# Shaping a minibinder against a DNA repair methyltransferase

Our starting design was a minibinder of 69 residues, and it had no reliably predicted way of sitting on its target, methylated-DNA--[protein]-cysteine S-methyltransferase. Every structure and binding outcome you will meet here was computed rather than measured.

The target: MTLLTTTVETPFGDMSLIGTQECLHVASFTADLDELRDRLAPPLRTHPIRRGETAAASALRAYFAGDIGALDEVAVSQPGGPFHTRVWAAMREVPPGTTVSYTELAARAGAPRAMRAAGSACARNAICLFVPCHRIVRSDGGLGGYYYGLATKRRLLEHESVTER

The starting design: SFADYYTDRDAEALRDMLEKYRAGELSLEDAADGSAEFEGGSEEFLRRKGFTDDEIADIKEILKEAFLQ

A model of the two together, with the target as the first chain:
Amino acid sequence: MTLLTTTVETPFGDMSLIGTQECLHVASFTADLDELRDRLAPPLRTHPIRRGETAAASALRAYFAGDIGALDEVAVSQPGGPFHTRVWAAMREVPPGTTVSYTELAARAGAPRAMRAAGSACARNAICLFVPCHRIVRSDGGLGGYYYGLATKRRLLEHESVTER
Amino acid sequence: SFADYYTDRDAEALRDMLEKYRAGELSLEDAADGSAEFEGGSEEFLRRKGFTDDEIADIKEILKEAFLQ
């Protein structure tokens, strides 16, 4: 199997993608190939990576052009245990333009008492935007954390909340 | 398998949580939060990382608390 990579210019910086035509595995605001490869599941890390366009790249361009629902149809997969996998799946059910608290996210993943573990799933997310950890916020209205910085998290939420395009 | 998702670092984090719980330094609720991400861990994996049967039993009871509805 050969993995495809492309880099998409966005208003928030270049975003690098790794996946196949059928499934996205990595999406990150970085061009560091070693960092990107380390986010792949161990069996995938030794596969050849070639430049190539995918449906994920097209969806990402549409998202920043104003089609904020464009990312929803892209299949994703990343390494994790059953709990983290349920948390990531629950994140994908949070519509663009809305937010869910860490406490509610944990409950949706079947562990209503595991808010910090849900936060760990956000921190470990290898598939930025497509698995929308930027939509997860604190119950008190605070943003919490974001791997790429709170300014980027705020701008993404604002992008998704645009009322006129 | 558990080996596909978890590492020696993950096992050490679970051990640190358990030690604090047994010492009374973590509540059951906080220990459950700290262990939830280790769902699906096999007893065989834990034994290979040096957990005793009593430690594994404690981990299983703590995990039940994380997923009670």
């Amino acid at each position: 199997m050969t993995l495809l990579t492309t880099t998409v210019e966005t208003p928030f910086g270049d975003m690098s993608l790794i996946g196949t035509q059928e499934c996205l595995h990595v999406a990150s605001f970085t061009a560091d190939l070693d960092e990107l490869r380390d986010r792949l599941a161990p069996p995938l890390r030794t596969h050849p990576i070639r430049r190539g366009e995918t449906a994920a790249a097209s969806a990402l361009r549409a998202y920043f052009a104003g089609d904020i629902g464009a990312l929803d149809e892209v299949a994703v997969s990343q390494p994790g245990g059953p709990f983290h996998t349920r948390v990531w799946a629950a994140m994908r059910e949070v519509p663009p333009g809305t937010t869910v608290s860490y406490t509610e996210l944990a409950a949706r993943a079947g562990a209503p008492r595991a808010m910090r573990a849900a936060g760990s799933a956000c921190a470990r997310n290898a598939i930025c935007l497509f698995v929308p950890c930027h939509r997860i916020v604190r119950s008190d209205g605070g943003l919490g954390g974001y791997y790429y910085g709170l300014a980027t998290k705020r701008r993404l939420l604002e992008h998704e909340s645009v009322t006129e395009r | 398998s558990f080996a596909d998702y978890y590492t020696d670092r993950d096992a050490e984090a679970l051990r640190d949580m358990l030690e604090k719980y047994r010492a009374g330094e973590l509540s059951l609720e906080d220990a459950a939060d700290g262990s939830a991400e280790f769902e699906g861990g096999s007893e065989e994996f834990l034994r290979r990382k040096g957990f005793t049967d009593d430690e594994i039993a404690d981990i299983k009871e703590i995990l039940k608390e994380a997923f009670l509805q």

Each step changed the binder, beginning from the best design so far.

## 1. Positions 5, 36 and 37

We begin with Tyr5 to Trp in a loop, plus Ala36 to Val and Glu37 to Gln in helix 2. None had known contacts. Predicted binding moved downward from the start. The variant also lacked a dependable pose, leaving no contacts to explain why.

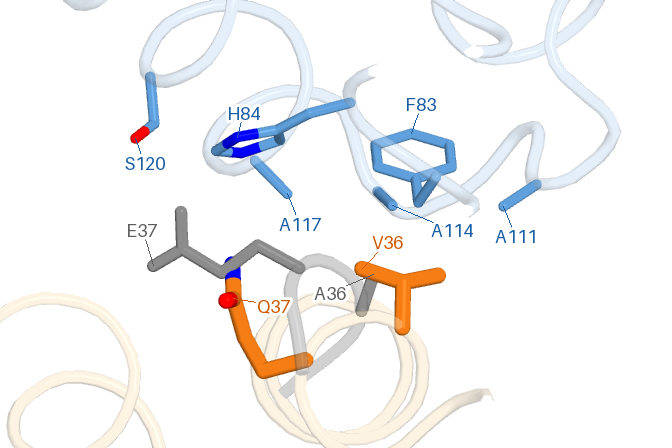
Ala36 to Val and Glu37 to Gln near target Phe83, His84 and Ala117, with old side chains gray, new ones orange and target residues blue. Here and below, any dashes link polar atoms that lie close in one sampled model; some don't hold up in repeat predictions, and the text doesn't count them.

## 2. Positions 15 and 66

Next came Arg15 to Lys in helix 1 and Ala66 to Phe in helix 4, again without known partners. The computed call was a loss. Placement remained uncertain, and the starting design stayed.

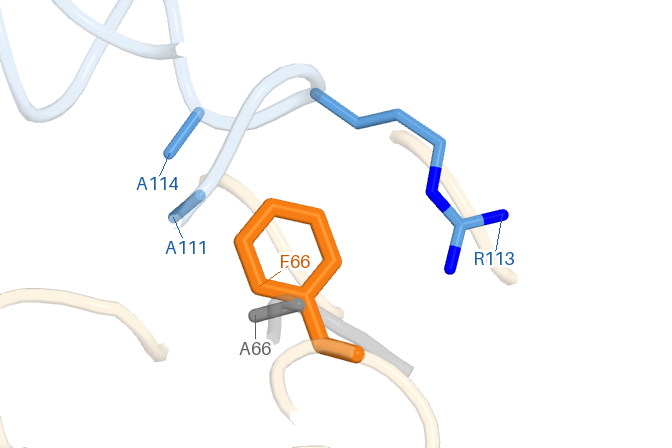
Ala66 to Phe, with target Ala111, Arg113 and Ala114.

## 3. Positions 2, 41 and 43

Phe2 to Tyr and Gly41 to Val, both in loops, accompanied Glu43 to Asp in helix 3. Their original contacts were unknown. Together they seemed to help predicted binding greatly, and all were kept.

A pose emerged, with Tyr2 against target Gly80, Gly81 and Pro82, an exposed stretch suited to a flat ring. Val41 and Asp43 made no lasting contact but may have influenced the fold, so we cannot assign credit.

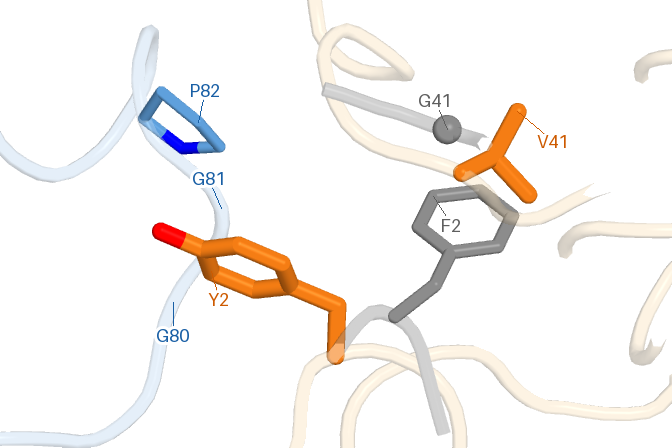
Phe2 to Tyr and Gly41 to Val, with target Gly80, Gly81 and Pro82.

## 4. Positions 9 and 58

Arg9 to Lys in helix 1 and Asp58 to Glu in helix 4 replaced residues with no steady hold on the target. The model's verdict was an improved binder, and both changes carried forward.

Neither new residue engaged the target. Elsewhere, binder Asp33 gained a hydrogen bond to target Ala117's backbone, while binder Ala36 lost its packing against Phe83. Any benefit was presumably indirect.

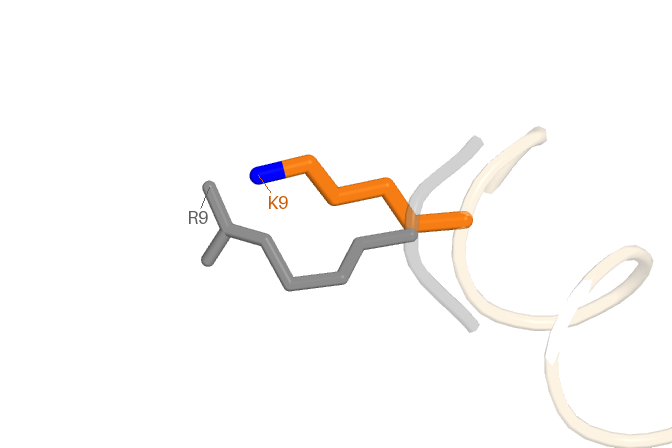
Arg9 to Lys, with no target residue close enough to draw.

## 5. Positions 34 and 66

Here we had Gly34 to Ala and Ala66 to Leu. The glycine had grazed target Arg116, and the alanine target Gly110, Ala111 and Pro112. The variant showed much poorer predicted binding and was dropped.

Ala34 made no steady contact, and Leu66 only brushed the surface. Binder Ala36 regained Phe83, but Glu37 lost its hydrogen bond to target His84, and Phe67 left target Phe83 and Ala111. Added bulk may have unsettled the fit.

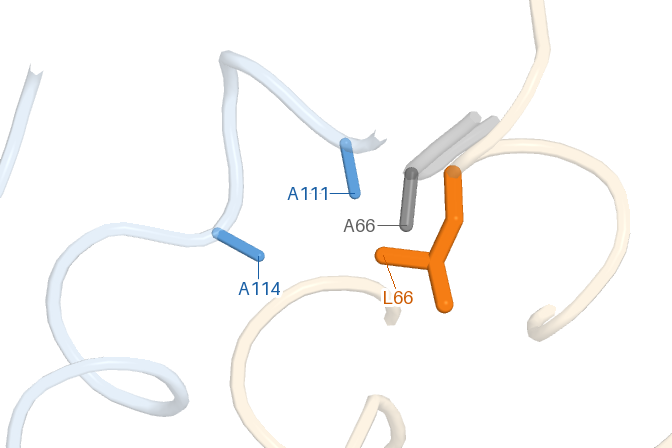
Ala66 to Leu, with target Ala111 and Ala114.

## 6. Positions 6 and 36

Now consider Tyr6 to Arg and Ala36 to Lys. The loop tyrosine had lightly touched target Gly81 and Pro82, while Ala36 skimmed target Phe83, Ala114 and Ala117. The complex was predicted to form far less readily.

No reliable pose survived. Lysine seems ill suited to that nonpolar patch, and either positive charge could have been repelled by the target's arginines.

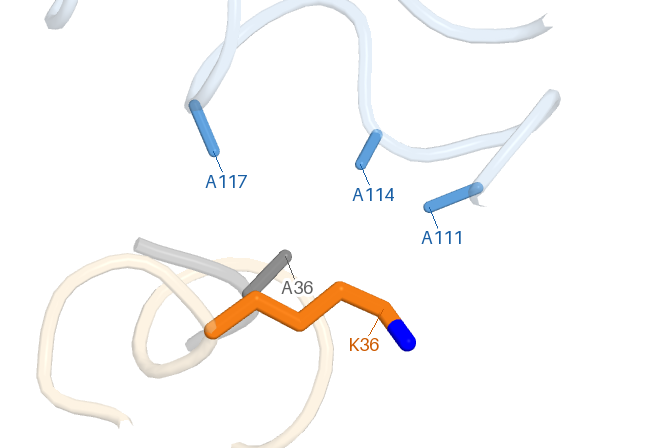
Ala36 to Lys, with target Ala111, Ala114 and Ala117.

## 7. Positions 36 and 66

Ala36 to Leu and Ala66 to Met enlarged both alanines, which had light contacts around target Phe83 and Ala111, respectively. Modelled binding fell sharply.

Leu36 packed against Phe83 and Ala114, while Met66 found no steady partner. Binder Glu29, Asp33 and Glu37 lost contacts with target Arg113, Arg116 and His84, respectively. Perhaps leucine propped helix 2 away, although methionine may share the blame.

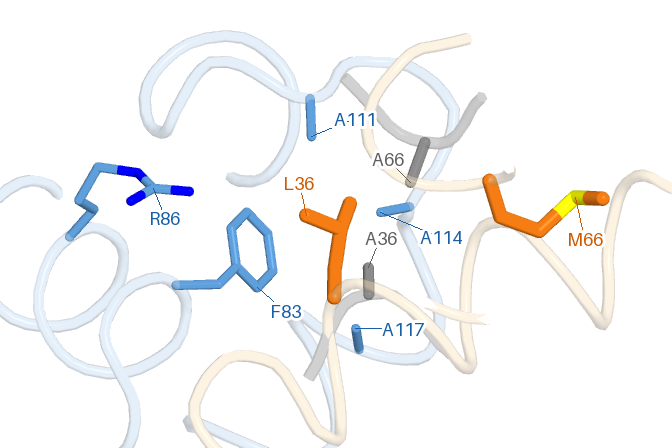
Ala36 to Leu and Ala66 to Met, with target Phe83, Ala111, Ala114 and Ala117.

## 8. Positions 5 and 39

Two loop changes followed, Tyr5 to Ala and Glu39 to Ile. Tyr5 had covered target Pro79, Gly80 and Gly81 and hydrogen-bonded to His84 and Arg124. Glu39 had rested on target Pro82, hydrogen-bonded to Phe83's backbone and formed a salt bridge with Arg86.

The computed call was a heavy loss. The pose became uncertain, plausibly because neither replacement side chain could make those polar bonds.

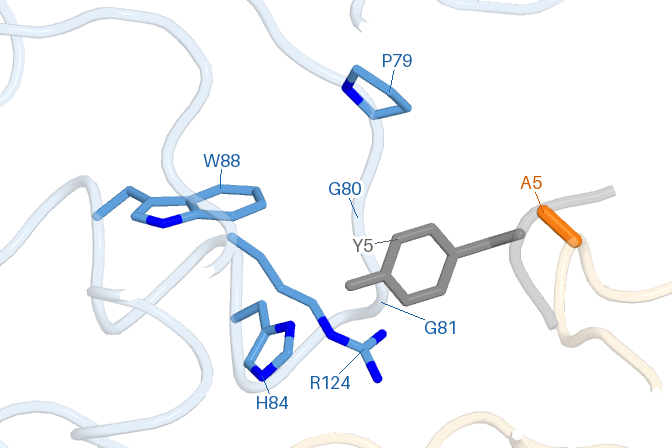
Tyr5 to Ala, overlaid on the earlier pose, with target Pro79, Gly80, Gly81, His84 and Arg124.

## 9. Positions 2, 5 and 37

This step combined Tyr2 to Trp, Tyr5 to His and Glu37 to Val. The tyrosines had lain along the target's Pro79 to Pro82 stretch, while Glu37 hydrogen-bonded to target His84 and Ser120. The changes seemed to hurt predicted binding.

Trp2 merely grazed Gly80, His5 kept Pro79 and Gly80, and Val37 packed against Ala117. New packing elsewhere apparently could not repay the lost hydrogen bonds at positions 5, 37 and 39.

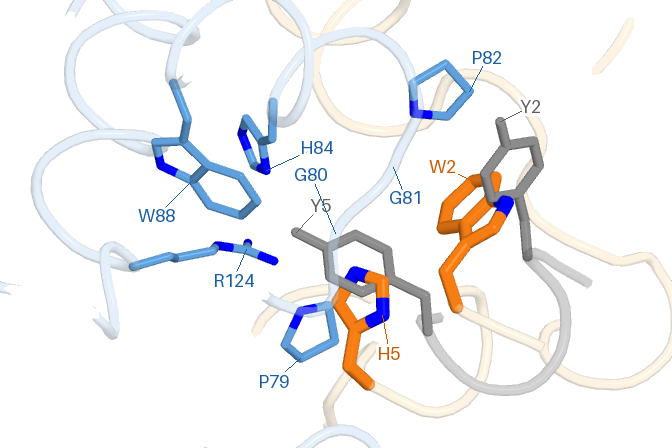
Tyr5 to His and Tyr2 to Trp, with target Pro79 through Pro82, His84 and Arg124.

## 10. Positions 39 and 66

Glu39 to Arg reversed the charge paired with target Arg86, and Ala66 to Leu enlarged the residue skimming target Ala111. The predicted verdict was a severely impaired binder. It had no dependable placement, which would fit repulsion between the two arginines, though leucine's part was not isolated.

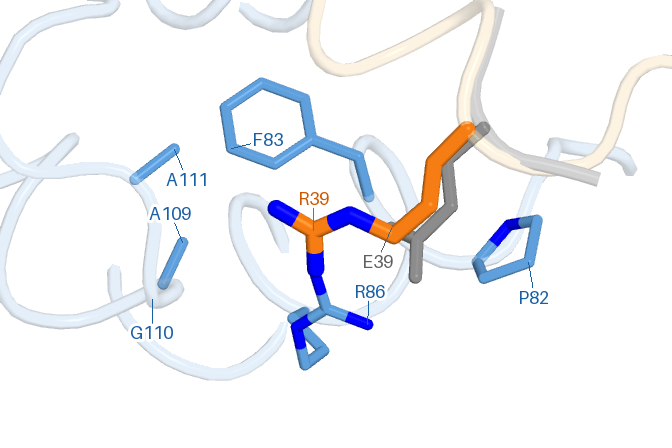
Glu39 to Arg, overlaid on the earlier pose, with target Pro82, Phe83 and Arg86.

## 11. Positions 66 and 68

In helix 4 came Ala66 to Gln and Leu68 to Ala, where both originals had brushed target Pro112. This variant showed far weaker computed binding.

Gln66 packed against target Ala111 and Ala114, and Ala68 had no steady contact. Those contacts do little to explain so large a drop.

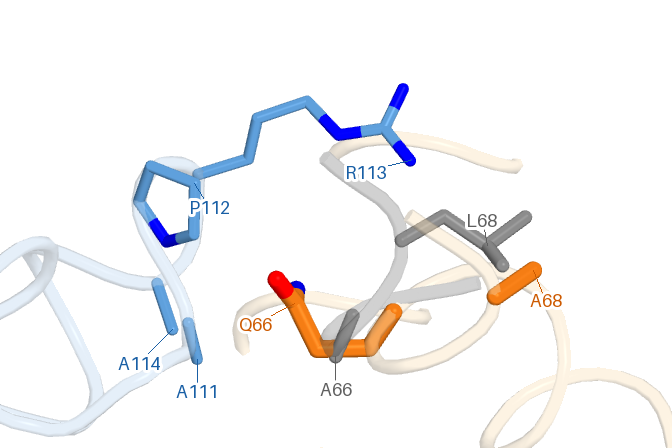
Ala66 to Gln and Leu68 to Ala, with target Ala111 through Ala114.

## 12. Positions 39 and 68

Glu39 to Arg returned with Leu68 to Phe, altering the partner of target Arg86 and a light contact with Pro112. The complex was expected to form much less readily. Again no trustworthy pose remained, pointing toward the charge reversal shared with step 10.

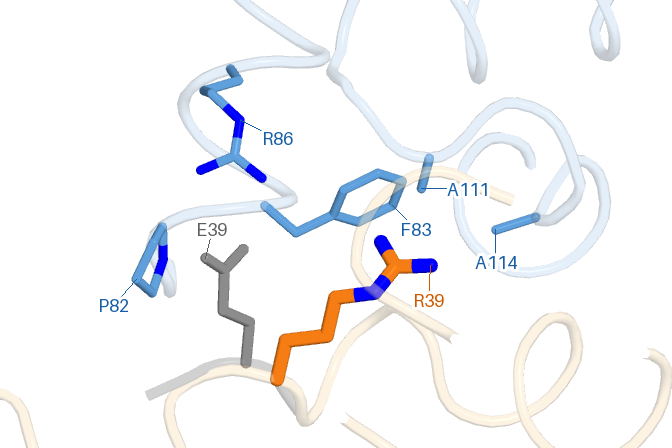
Glu39 to Arg, overlaid on the earlier pose, with target Phe83, Arg86 and Ala111.

## 13. Positions 36 and 63

Still working from step 4's design, we come to Ala36 to Pro and Leu63 to Ile. Ala36 had skimmed target Phe83, Ala114 and Ala117, while Leu63, in helix 4, had no steady target contact. Predicted binding rose sharply, and both changes were kept.

Pro36 nestled against all three and Ala111, and Ile63 stayed off the interface. Binder Ala32 replaced Glu29 against target Arg113. Binder Asp33 traded some contacts for new hydrogen bonds to the backbone of target Met115 and Arg116. Proline's compact ring probably filled the patch without leucine's reach, though Ile63 may have contributed.

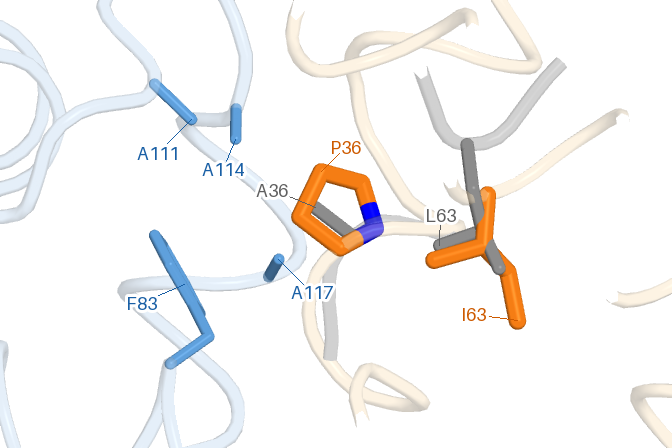
Ala36 to Pro and Leu63 to Ile, with target Phe83, Ala111, Ala114 and Ala117.

## 14. Positions 36 and 69

Pro36 to Asp put a charge on that nonpolar patch, and Gln69 to Asn shortened the terminal residue, whose backbone had hydrogen-bonded to target Arg113. The model called a large loss.

Asp36 kept Ala114 and Ala117, hydrogen-bonding to the latter's backbone, but left Phe83 and Ala111. Asn69 let go, the pose shifted, and Asp33 lost its newest hydrogen bonds. Fresh contacts elsewhere apparently could not compensate.

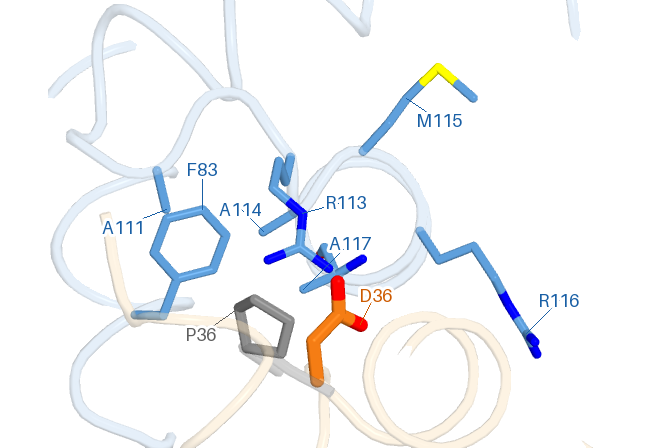
Pro36 to Asp, with target Phe83, Ala111, Ala114 and Ala117.

## 15. Positions 10, 37 and 39

Asp10 to Thr in helix 1, Glu37 to Gln and Glu39 to Leu neutralized three acids. The first two had formed salt bridges with target Arg124, the third with Arg86. The changes seemed to hurt predicted binding badly. The pose became unreliable, probably because neutral side chains could not sustain those bridges.

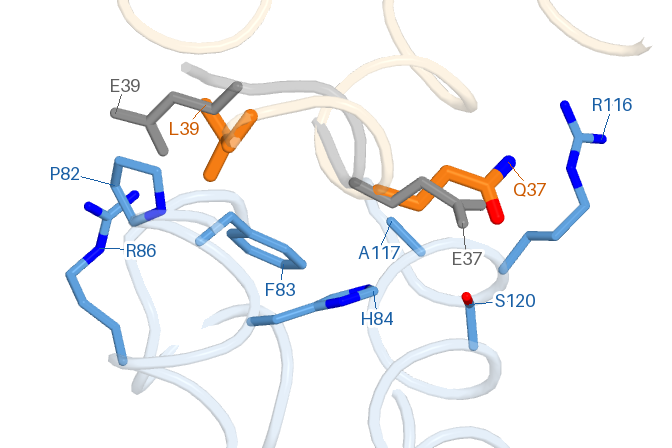
Glu37 to Gln and Glu39 to Leu, overlaid on the earlier pose, with target His84, Arg86 and Ser120.

## 16. Positions 33 and 37

Then came Asp33 to Phe and Glu37 to Lys. Asp33 had bonded to the target backbone from Met115 to Ala117 and paired with Arg116, while Glu37 held target Ser120 and Arg124. The computed verdict was a greatly impaired binder, with no settled pose. Phenylalanine likely forfeited the aspartate's polar grip, while lysine could have repelled Arg124.

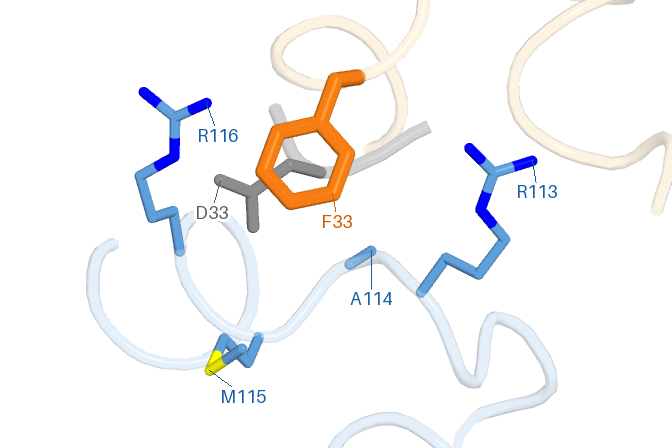
Asp33 to Phe, with target Arg113 through Arg116.

## What this target wants

The best design overall came from step 13 and carried the changes from steps 3, 4 and 13. It had a confidently modelled interface and far better predicted binding than the start.

Its sequence: SYADYYTDKDAEALRDMLEKYRAGELSLEDAADGSPEFEGVSDEFLRRKGFTDDEIAEIKEIIKEAFLQ

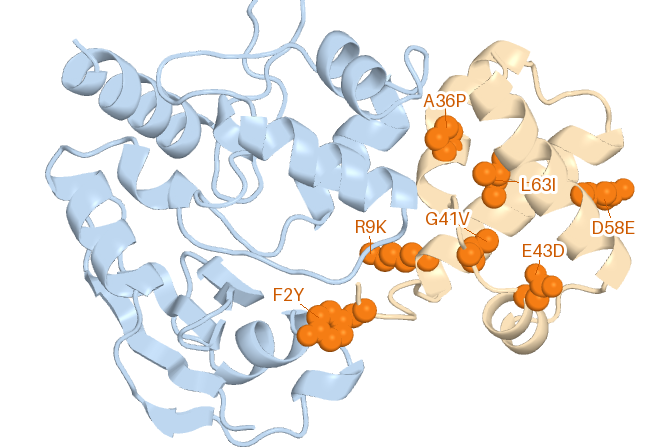
The final complex, with the target pale blue, the binder pale orange and side chains that differ from the start as orange spheres.

The predictions favored acids facing the target's arginines: binder Asp33 at Arg116, Glu39 at Arg86, and Asp10 and Glu37 at Arg124. Between them, they favored compact, nonpolar Pro36 on target Phe83, Ala111, Ala114 and Ala117, with binder Phe67 alongside. At the edges, binder Tyr5 covered target Pro79 through Gly81, Tyr2 ended up against Pro43, and Ala32 and Gln69's backbone met Arg113.

They argued against neutralizing or reversing those acids, replacing Tyr5, placing long or charged side chains at 36, and enlarging Ala66. Since every step bundled changes, each preference remains an inference about predicted binding.